The target was a glycosyltransferase family 2 protein from Aquabacterium, possibly a single domain of it.

Target sequence: DTLFLRNKMDVVRRLFDQRPRLGVVGLKLINPDGSLQYSARRFYSLPDIVARRTALGRLGPLRKLERSHLLVRKWREEPFEADWVMGTGFVVRRQAFEVVGRMDEGYFLYFEEVDLCARMWAHGWRVLAVPEVELVHDHQRASGAGILSVSGKTHLRSMVRFFAKFGVPWLRRPSHHRMAMALARWRQSTQSARLTKPQHGG

Starting minibinder sequence: QHPLFKDLYGDDDFDYSQEDPEEYLKRHAELAKELIEDIKKAIEKGDYEEAAIQAPQLAFVIMFILFKVLGTKLIEFLNQ

Predicted starting complex, target first:
């Protein structure tokens, strides 16, 4: 459900050539009615979650925090860095994709691109949003698949997996360094569990 | 209001804080009920790893319910 509104993919190629550490480029997504989708985001903190999911988002500090999570003020003409970008229309450097371990198949739906971008930053690869290339994306069709209860559990399960790997961000958005350290601990824990099965007297 | 369920990494401008509290709580109560049943079934099968994966999901749903209720009550109090 995408269509190029402004196809400047040569700009993307040039950016990859100019920036050896660039791992992912996200494109500007436009709703069918012409409005902007905020396709480039910060990683969540718990206050971000509360602001988006509850009535507390009506309080000014939490509303301001939510708007900064969505990088609302960054969408101009110049490329800008984001913690992650939506998977629709993003472009990935093949070398970086292989180095970070490709897609995590443990996600059924949602969070796949968030996890990939988190691993990019953890391995020193950068993530960039590029407003010069515009795609029309019908966001509502993807969301309207019709199994809301199942979709909710799927989102929660994916979110739990993500936080298990990268840490629970209690008060502040996690730094890329903290996420890299959490991922390393998660990998060691998972590897140890496979090699030395728990010896619980159950 | 958006007509579809939005996740934490969902639509840009969706703002759950404006959703009708009764509908919000009904949706999340149903989700909590489903998770409780899923956890019960996992424990009955002896699948404790699955139960451990499901328990944090329920904890988040309970957190959403709690903060929606508290937020609504706080706003009502402030309007007195």
């Amino acid at each position: 459900d995408t269509l190029f509104l402004r196809n400047k993919m040569d700009v993307v190629r040039r950016l990859f050539d100019q920036r050896p550490r660039l791992g992912v480029v996200g494109l500007k997504l436009i709703n069918p009615d012409g409005s902007l989708q905020y396709s480039a985001r910060r990683f969540y903190s718990l206050p971000d979650i509360v602001a988006r999911r509850t009535a507390l988002g009506r309080l000014g500090p939490l509303r301001k925090l939510e708007r900064s999570h969505l990088l609302v003020r960054k969408w101009r003409e110049e490329p800008f860095e984001a913690d992650w970008v939506m998977g629709t229309g993003f472009v990935v450097r093949r070398q970086a994709f292989e180095v970070v371990g490709r897609m995590d198949e443990g996600y059924f739906l949602y969070f796949e691109e968030v996890d990939l971008c988190a691993r990019m930053w953890a391995h020193g690869w950068r993530v960039l949003a590029v407003p010069e290339v515009e795609l029309v994306h019908d966001h509502q069709r993807a969301s309207g698949a019709g199994i809301l209860s199942v979709s909710g559990k799927t989102h929660l399960r994916s979110m739990v997996r993500f936080f298990a790997k990268f840490g629970v961000p209690w008060l502040r958005r996690p730094s890329h360094h903290r996420m890299a350290m959490a991922l390393a601990r998660w990998r060691q824990s998972t590897q140890s569990a496979r090699l030395t099965k728990p010896q619980h007297g159950g | 209001q958006h007509p579809l369920f939005k996740d934490l990494y969902g639509d840009d401008d969706f703002d759950y804080s404006q959703e009708d509290p009764e509908e919000y709580l009904k949706r999340h109560a149903e989700l909590a009920k489903e998770l409780i049943e899923d956890i019960k079934k996992a424990i009955e099968k002896g699948d404790y790893e699955e139960a451990a994966i499901q328990a944090p999901q329920l904890a988040f749903v309970i957190m959403f319910i709690l903060f929606k209720v508290l937020g609504t009550k706080l706003i009502e109090f402030l309007n007195q």

Nothing here was measured: the structures were computed, and every statement about binding was inferred from them.

The first mutant carried D13F, at a binder loop position that had no consistent contact with the target. Predicted binding was essentially unchanged, and the starting design remained the incumbent, the best design so far. In a shifted pose, F13 lay against target Y44, I49, R53, F111 and M159 and formed a backbone hydrogen bond to R52. Binder L8 and Y9 lost their hold on Y44, F111 and M159, so the ring may simply have replaced existing packing.

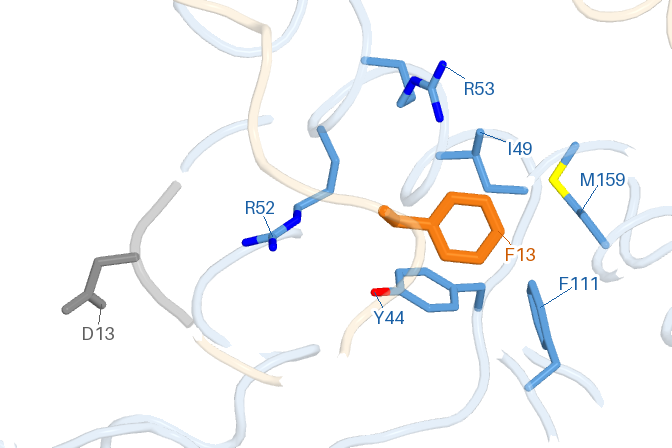
D13F near target Y44, I49, R53, F111 and M159, with the old binder superposed on the new pose (old side chain gray, new one orange, target residues blue). In every panel, a dashed line is a polar contact in that particular model; the text goes by what most predictions agree on, which may be fewer bonds.

Y9W replaced a loop tyrosine that hydrogen-bonded to target Y44 and packed against Y44, W84, F111 and V114. The change was computed to be neutral and was not kept. As the pose moved, W9 retained the aromatic partners and reached H155, but lost V114 and the hydrogen bonds, while binder D12 lost its salt bridge to target R41. Gains and losses plausibly canceled.

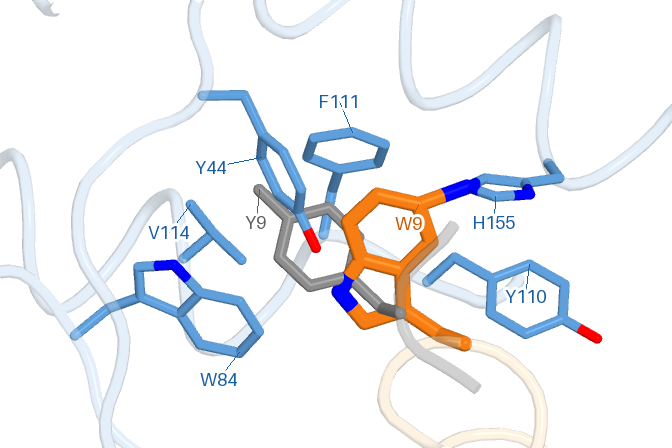
Y9W among target Y44, W84, F111 and H155, with the old binder superposed on the new pose.

D12R reversed the charge of that loop aspartate, which also packed on target Y38 and hydrogen-bonded to its backbone. The mutant was a comparable predicted binder, and the incumbent stood. The pose shifted, and R12 only grazed target R41, R52 and H139. The original salt bridge therefore seemed dispensable.

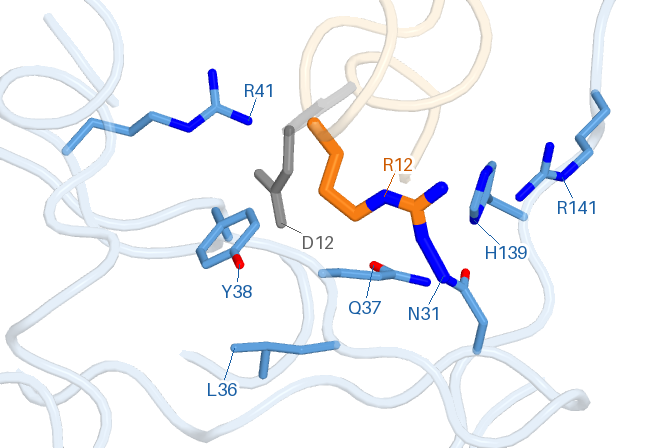
D12R beside target Y38, R41 and H139.

In the binder's second helix, Q57W replaced a glutamine resting on target L156, R157 and V160. This mutant was a far poorer predicted binder and was discarded. No reliable pose emerged, so its contacts could not be read. A rigid, bulky indole may not have fitted between the helices.

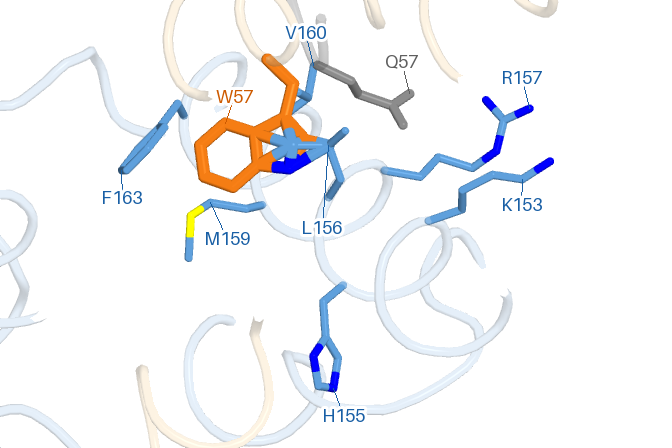
Q57W with target L156, R157 and V160.

K6F altered a residue in the binder's N-terminal strand that only brushed target H139. The change was computed to be favorable, and the mutant became the incumbent. In a new pose, F6 paired its backbone with target G89 and F90 and packed against F90, V92, F97 and M103. Binder Q1 and H2 reached target R94, and P3 reached F16, while L8 and Y9 lost packing at their former site. A hydrophobic ring probably suited this nonpolar patch and helped anchor the strand along the target's own.

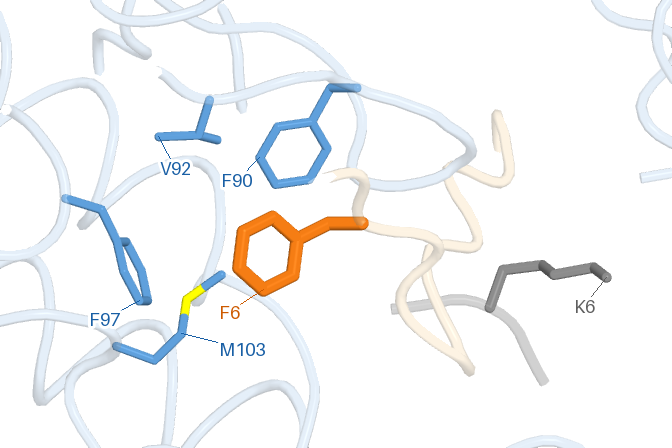
K6F against target F90, V92, F97 and M103, with the old binder superposed on the new pose.

Y9S/L35F combined changes at Y9, by then only skimming target L109, and at L35 in the first helix, which lay on target K153. The result was a poorer predicted binder and was set aside. S9 remained marginal, and F35 touched both K153 and L156. Among other rearrangements, binder L31 lost target L156 and binder I53 lost R157. The larger ring may have disturbed the helical packing, but neither change was tested alone.

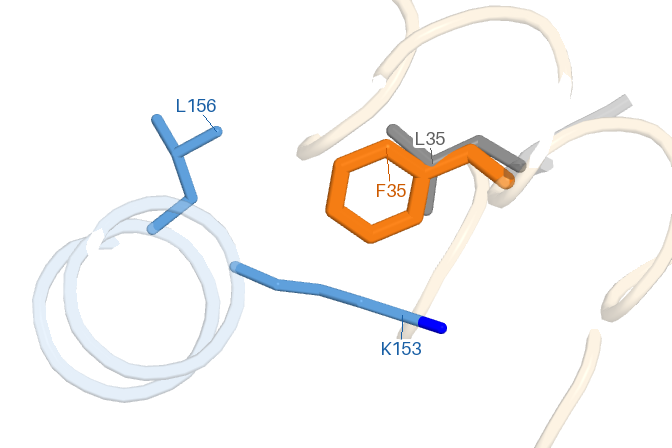
L35F next to target K153 and L156.

F14Y added a hydroxyl to a loop phenylalanine in faint contact with target R52. Computed binding stayed about level, and the change was not adopted. Y14 was just as peripheral, which probably left the hydroxyl little to do, although binder L8 lost packing on target M103 and E113.

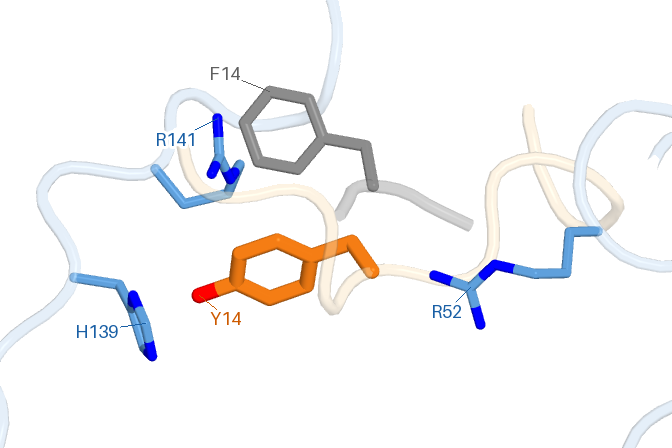
F14Y near target R52, H139 and R141.

Q57M returned to the second-helix glutamine, which in the incumbent packed on target L156 and R157. The mutant was a better predicted binder and took over as incumbent. M57 kept both partners and added K153, and binder D11 gained a hydrogen bond to target T88. Slender, flexible and nonpolar, methionine could plausibly fit against the leucine and the aliphatic stems of lysine and arginine where tryptophan could not.

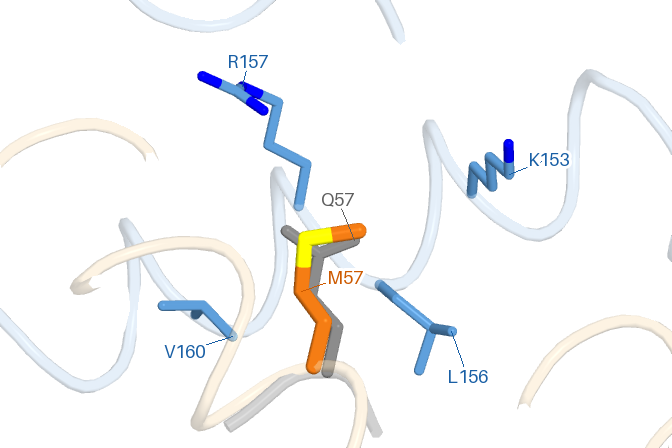
Q57M with target K153, L156, R157 and V160.

E50G/F67H changed two residues of the second helix: E50 formed a salt bridge with target R157, and F67 packed on target V50 and L56. The pair was computed to be strongly unfavorable and was dropped. G50 had no lasting contact, H67 retained only V50, and binder I53 lost R157, despite some new packing elsewhere. The lost charge pair, glycine's low helix propensity and a more polar ring on a hydrophobic patch could each have contributed.

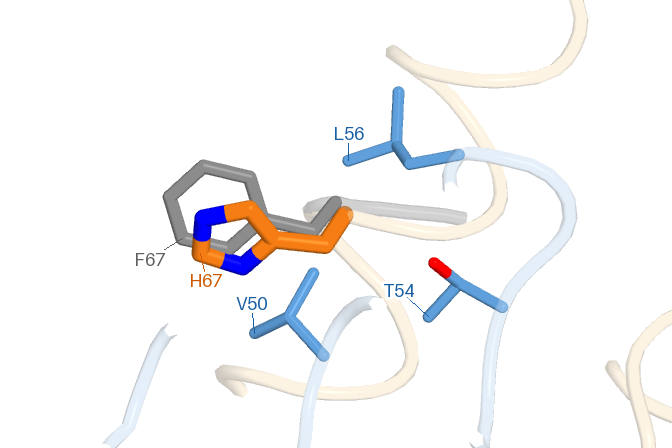
F67H beside target V50, T54 and L56.

D11A shortened a loop aspartate that packed on target M86 and H139 and hydrogen-bonded to T88 and H139. The predicted effect was negligible, so the incumbent was retained. A11 made only glancing contact with M86, G87, T88 and E113. The hydrogen bonds may have barely repaid the cost of removing water from the carboxylate.

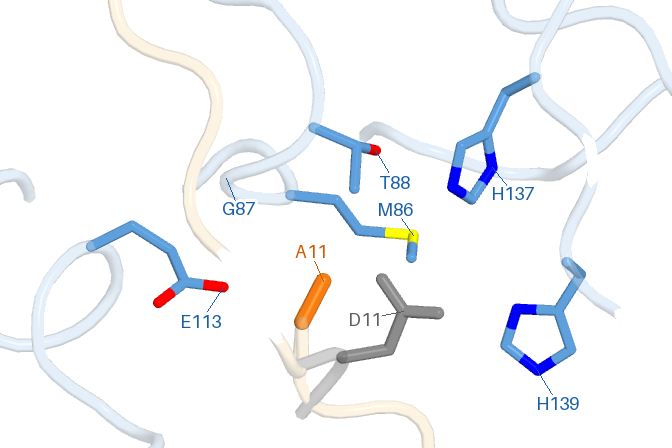
D11A near target M86, G87, T88 and H139.

Y24N replaced a first-helix tyrosine that lay against target R53 and hydrogen-bonded to its backbone. A poorer predicted binder resulted, and it was not carried forward. N24 made no stable contact, and binder I75 lost target R58. Asparagine was probably too short to supply either the packing or the hydrogen bond.

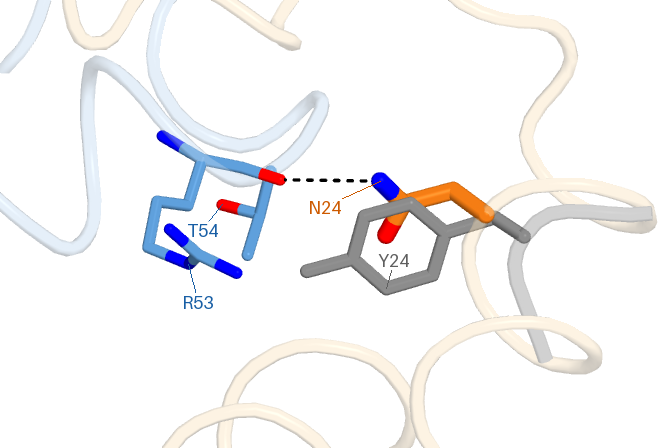
Y24N with target R53 and T54.

P3W/F14Y paired a strand change with the loop change tried earlier. Binder P3 packed on target R13, F16 and V91, while F14, in the current incumbent's model, lay against Y44, I49, F111, H155 and M159. Together the changes were computed to be favorable, and both entered the incumbent. W3 packed on target M9, F16 and V91, and Y14 moved to V150. Binder H2 paired its backbone with target R94, Y16 gained a hydrogen bond to R53, and D15 no longer sat near the like-charged target E66. Tryptophan may have covered the hydrophobic patch better than proline. However, P3W was never tested alone, and F14Y had been neutral only in a different background, so neither could be credited separately.

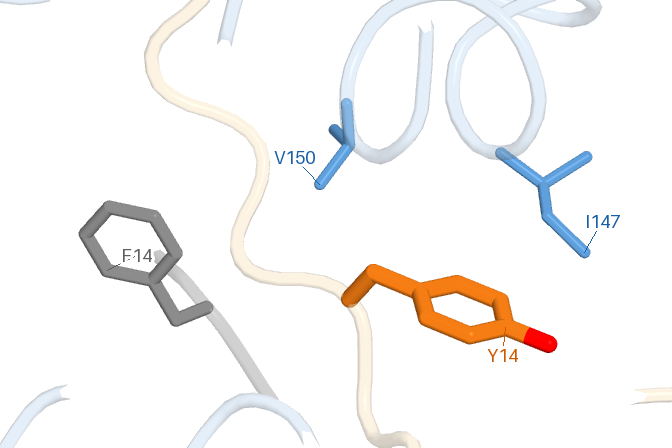
F14Y near target I147 and V150, with the old binder superposed on the new pose.

Y16F removed the hydroxyl from a loop tyrosine that hydrogen-bonded to target R53 and packed on R53 and V150. Predicted binding hardly moved, and the incumbent stayed. F16 lost the hydrogen bond but packed on R53 and I147, suggesting that the ring was sufficient.

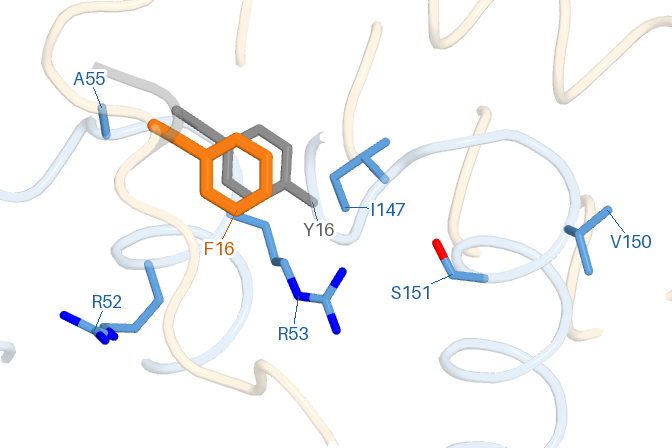
Y16F among target R53, I147 and V150.

D13N/Y16F repeated that change and neutralized binder D13, which by then formed salt bridges with target R41 and R52. This mutant was an equivalent predicted binder and was not kept. N13 hydrogen-bonded to R41 and packed on M86 and H139, while F16 lay on R53 and V150. The new contacts may have offset the lost charge pairing.

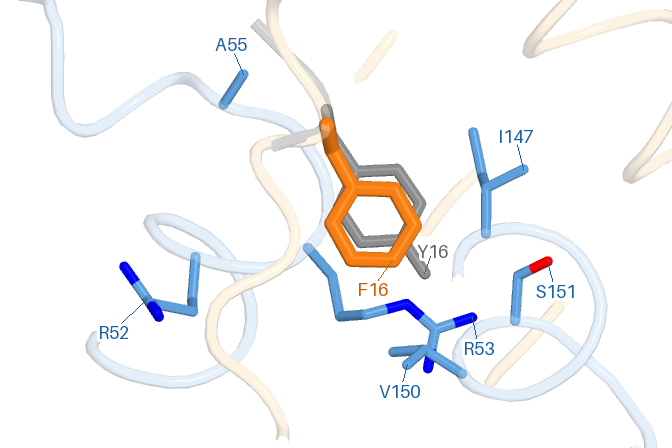
Y16F in the D13N/Y16F mutant, with target R52, R53 and V150.

Y16F/L78E combined the same change at the R53 contact with one at L78, a second-helix residue with no persistent target partner. The combination was computed to be neutral, leaving the incumbent in place. F16 packed on target R53 and L148, and E78 scarcely reached L59, probably too peripheral to matter.

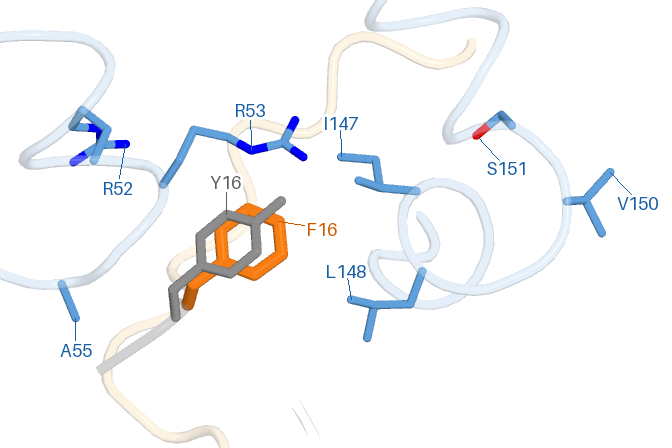
Y16F in the Y16F/L78E mutant, with target R53, L148 and V150.

The best design overall carried P3W/K6F/F14Y/Q57M. It was a far better predicted binder than the starting design, and its interface was modeled with confidence.

Final sequence: QHWLFFDLYGDDDYDYSQEDPEEYLKRHAELAKELIEDIKKAIEKGDYEEAAIQAPMLAFVIMFILFKVLGTKLIEFLNQ

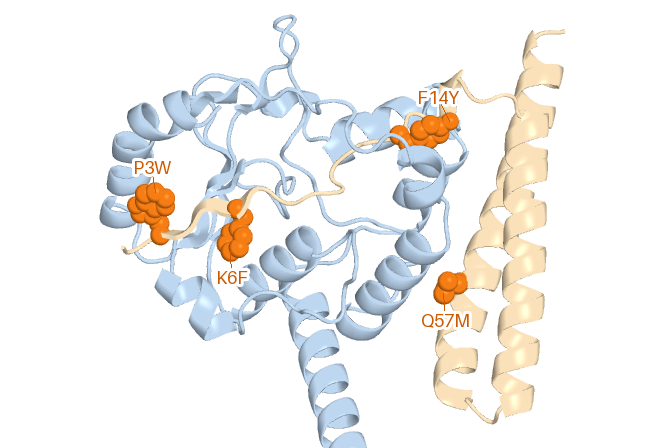
The final complex, with the target pale blue, the binder pale orange and the side chains that differed from the start as orange spheres.

The predictions favored an N-terminal binder strand paired with the target backbone from G87 to R94. It carried an aromatic residue at position 6 against target F90, V92, F97 and M103 and, on less direct evidence, tryptophan at position 3 against M9, F16 and V91. On the helices, they favored flexible, nonpolar methionine at 57 against target K153, L156 and R157, and tyrosine at 24 against R53. Binder F60 and F64, though never varied, supplied further packing around target M159, F163 and I49, and E34 and D38 paired with K153. The acid at 50 and the hydrophobic ring at 67 appeared worth keeping, although they were only changed together.

Loop positions 11 to 13 tolerated the changes tried, and position 16 accepted either tyrosine or phenylalanine. The predictions argued against a bulky ring at 57, a short polar residue at 24, and the combinations E50G/F67H and Y9S/L35F.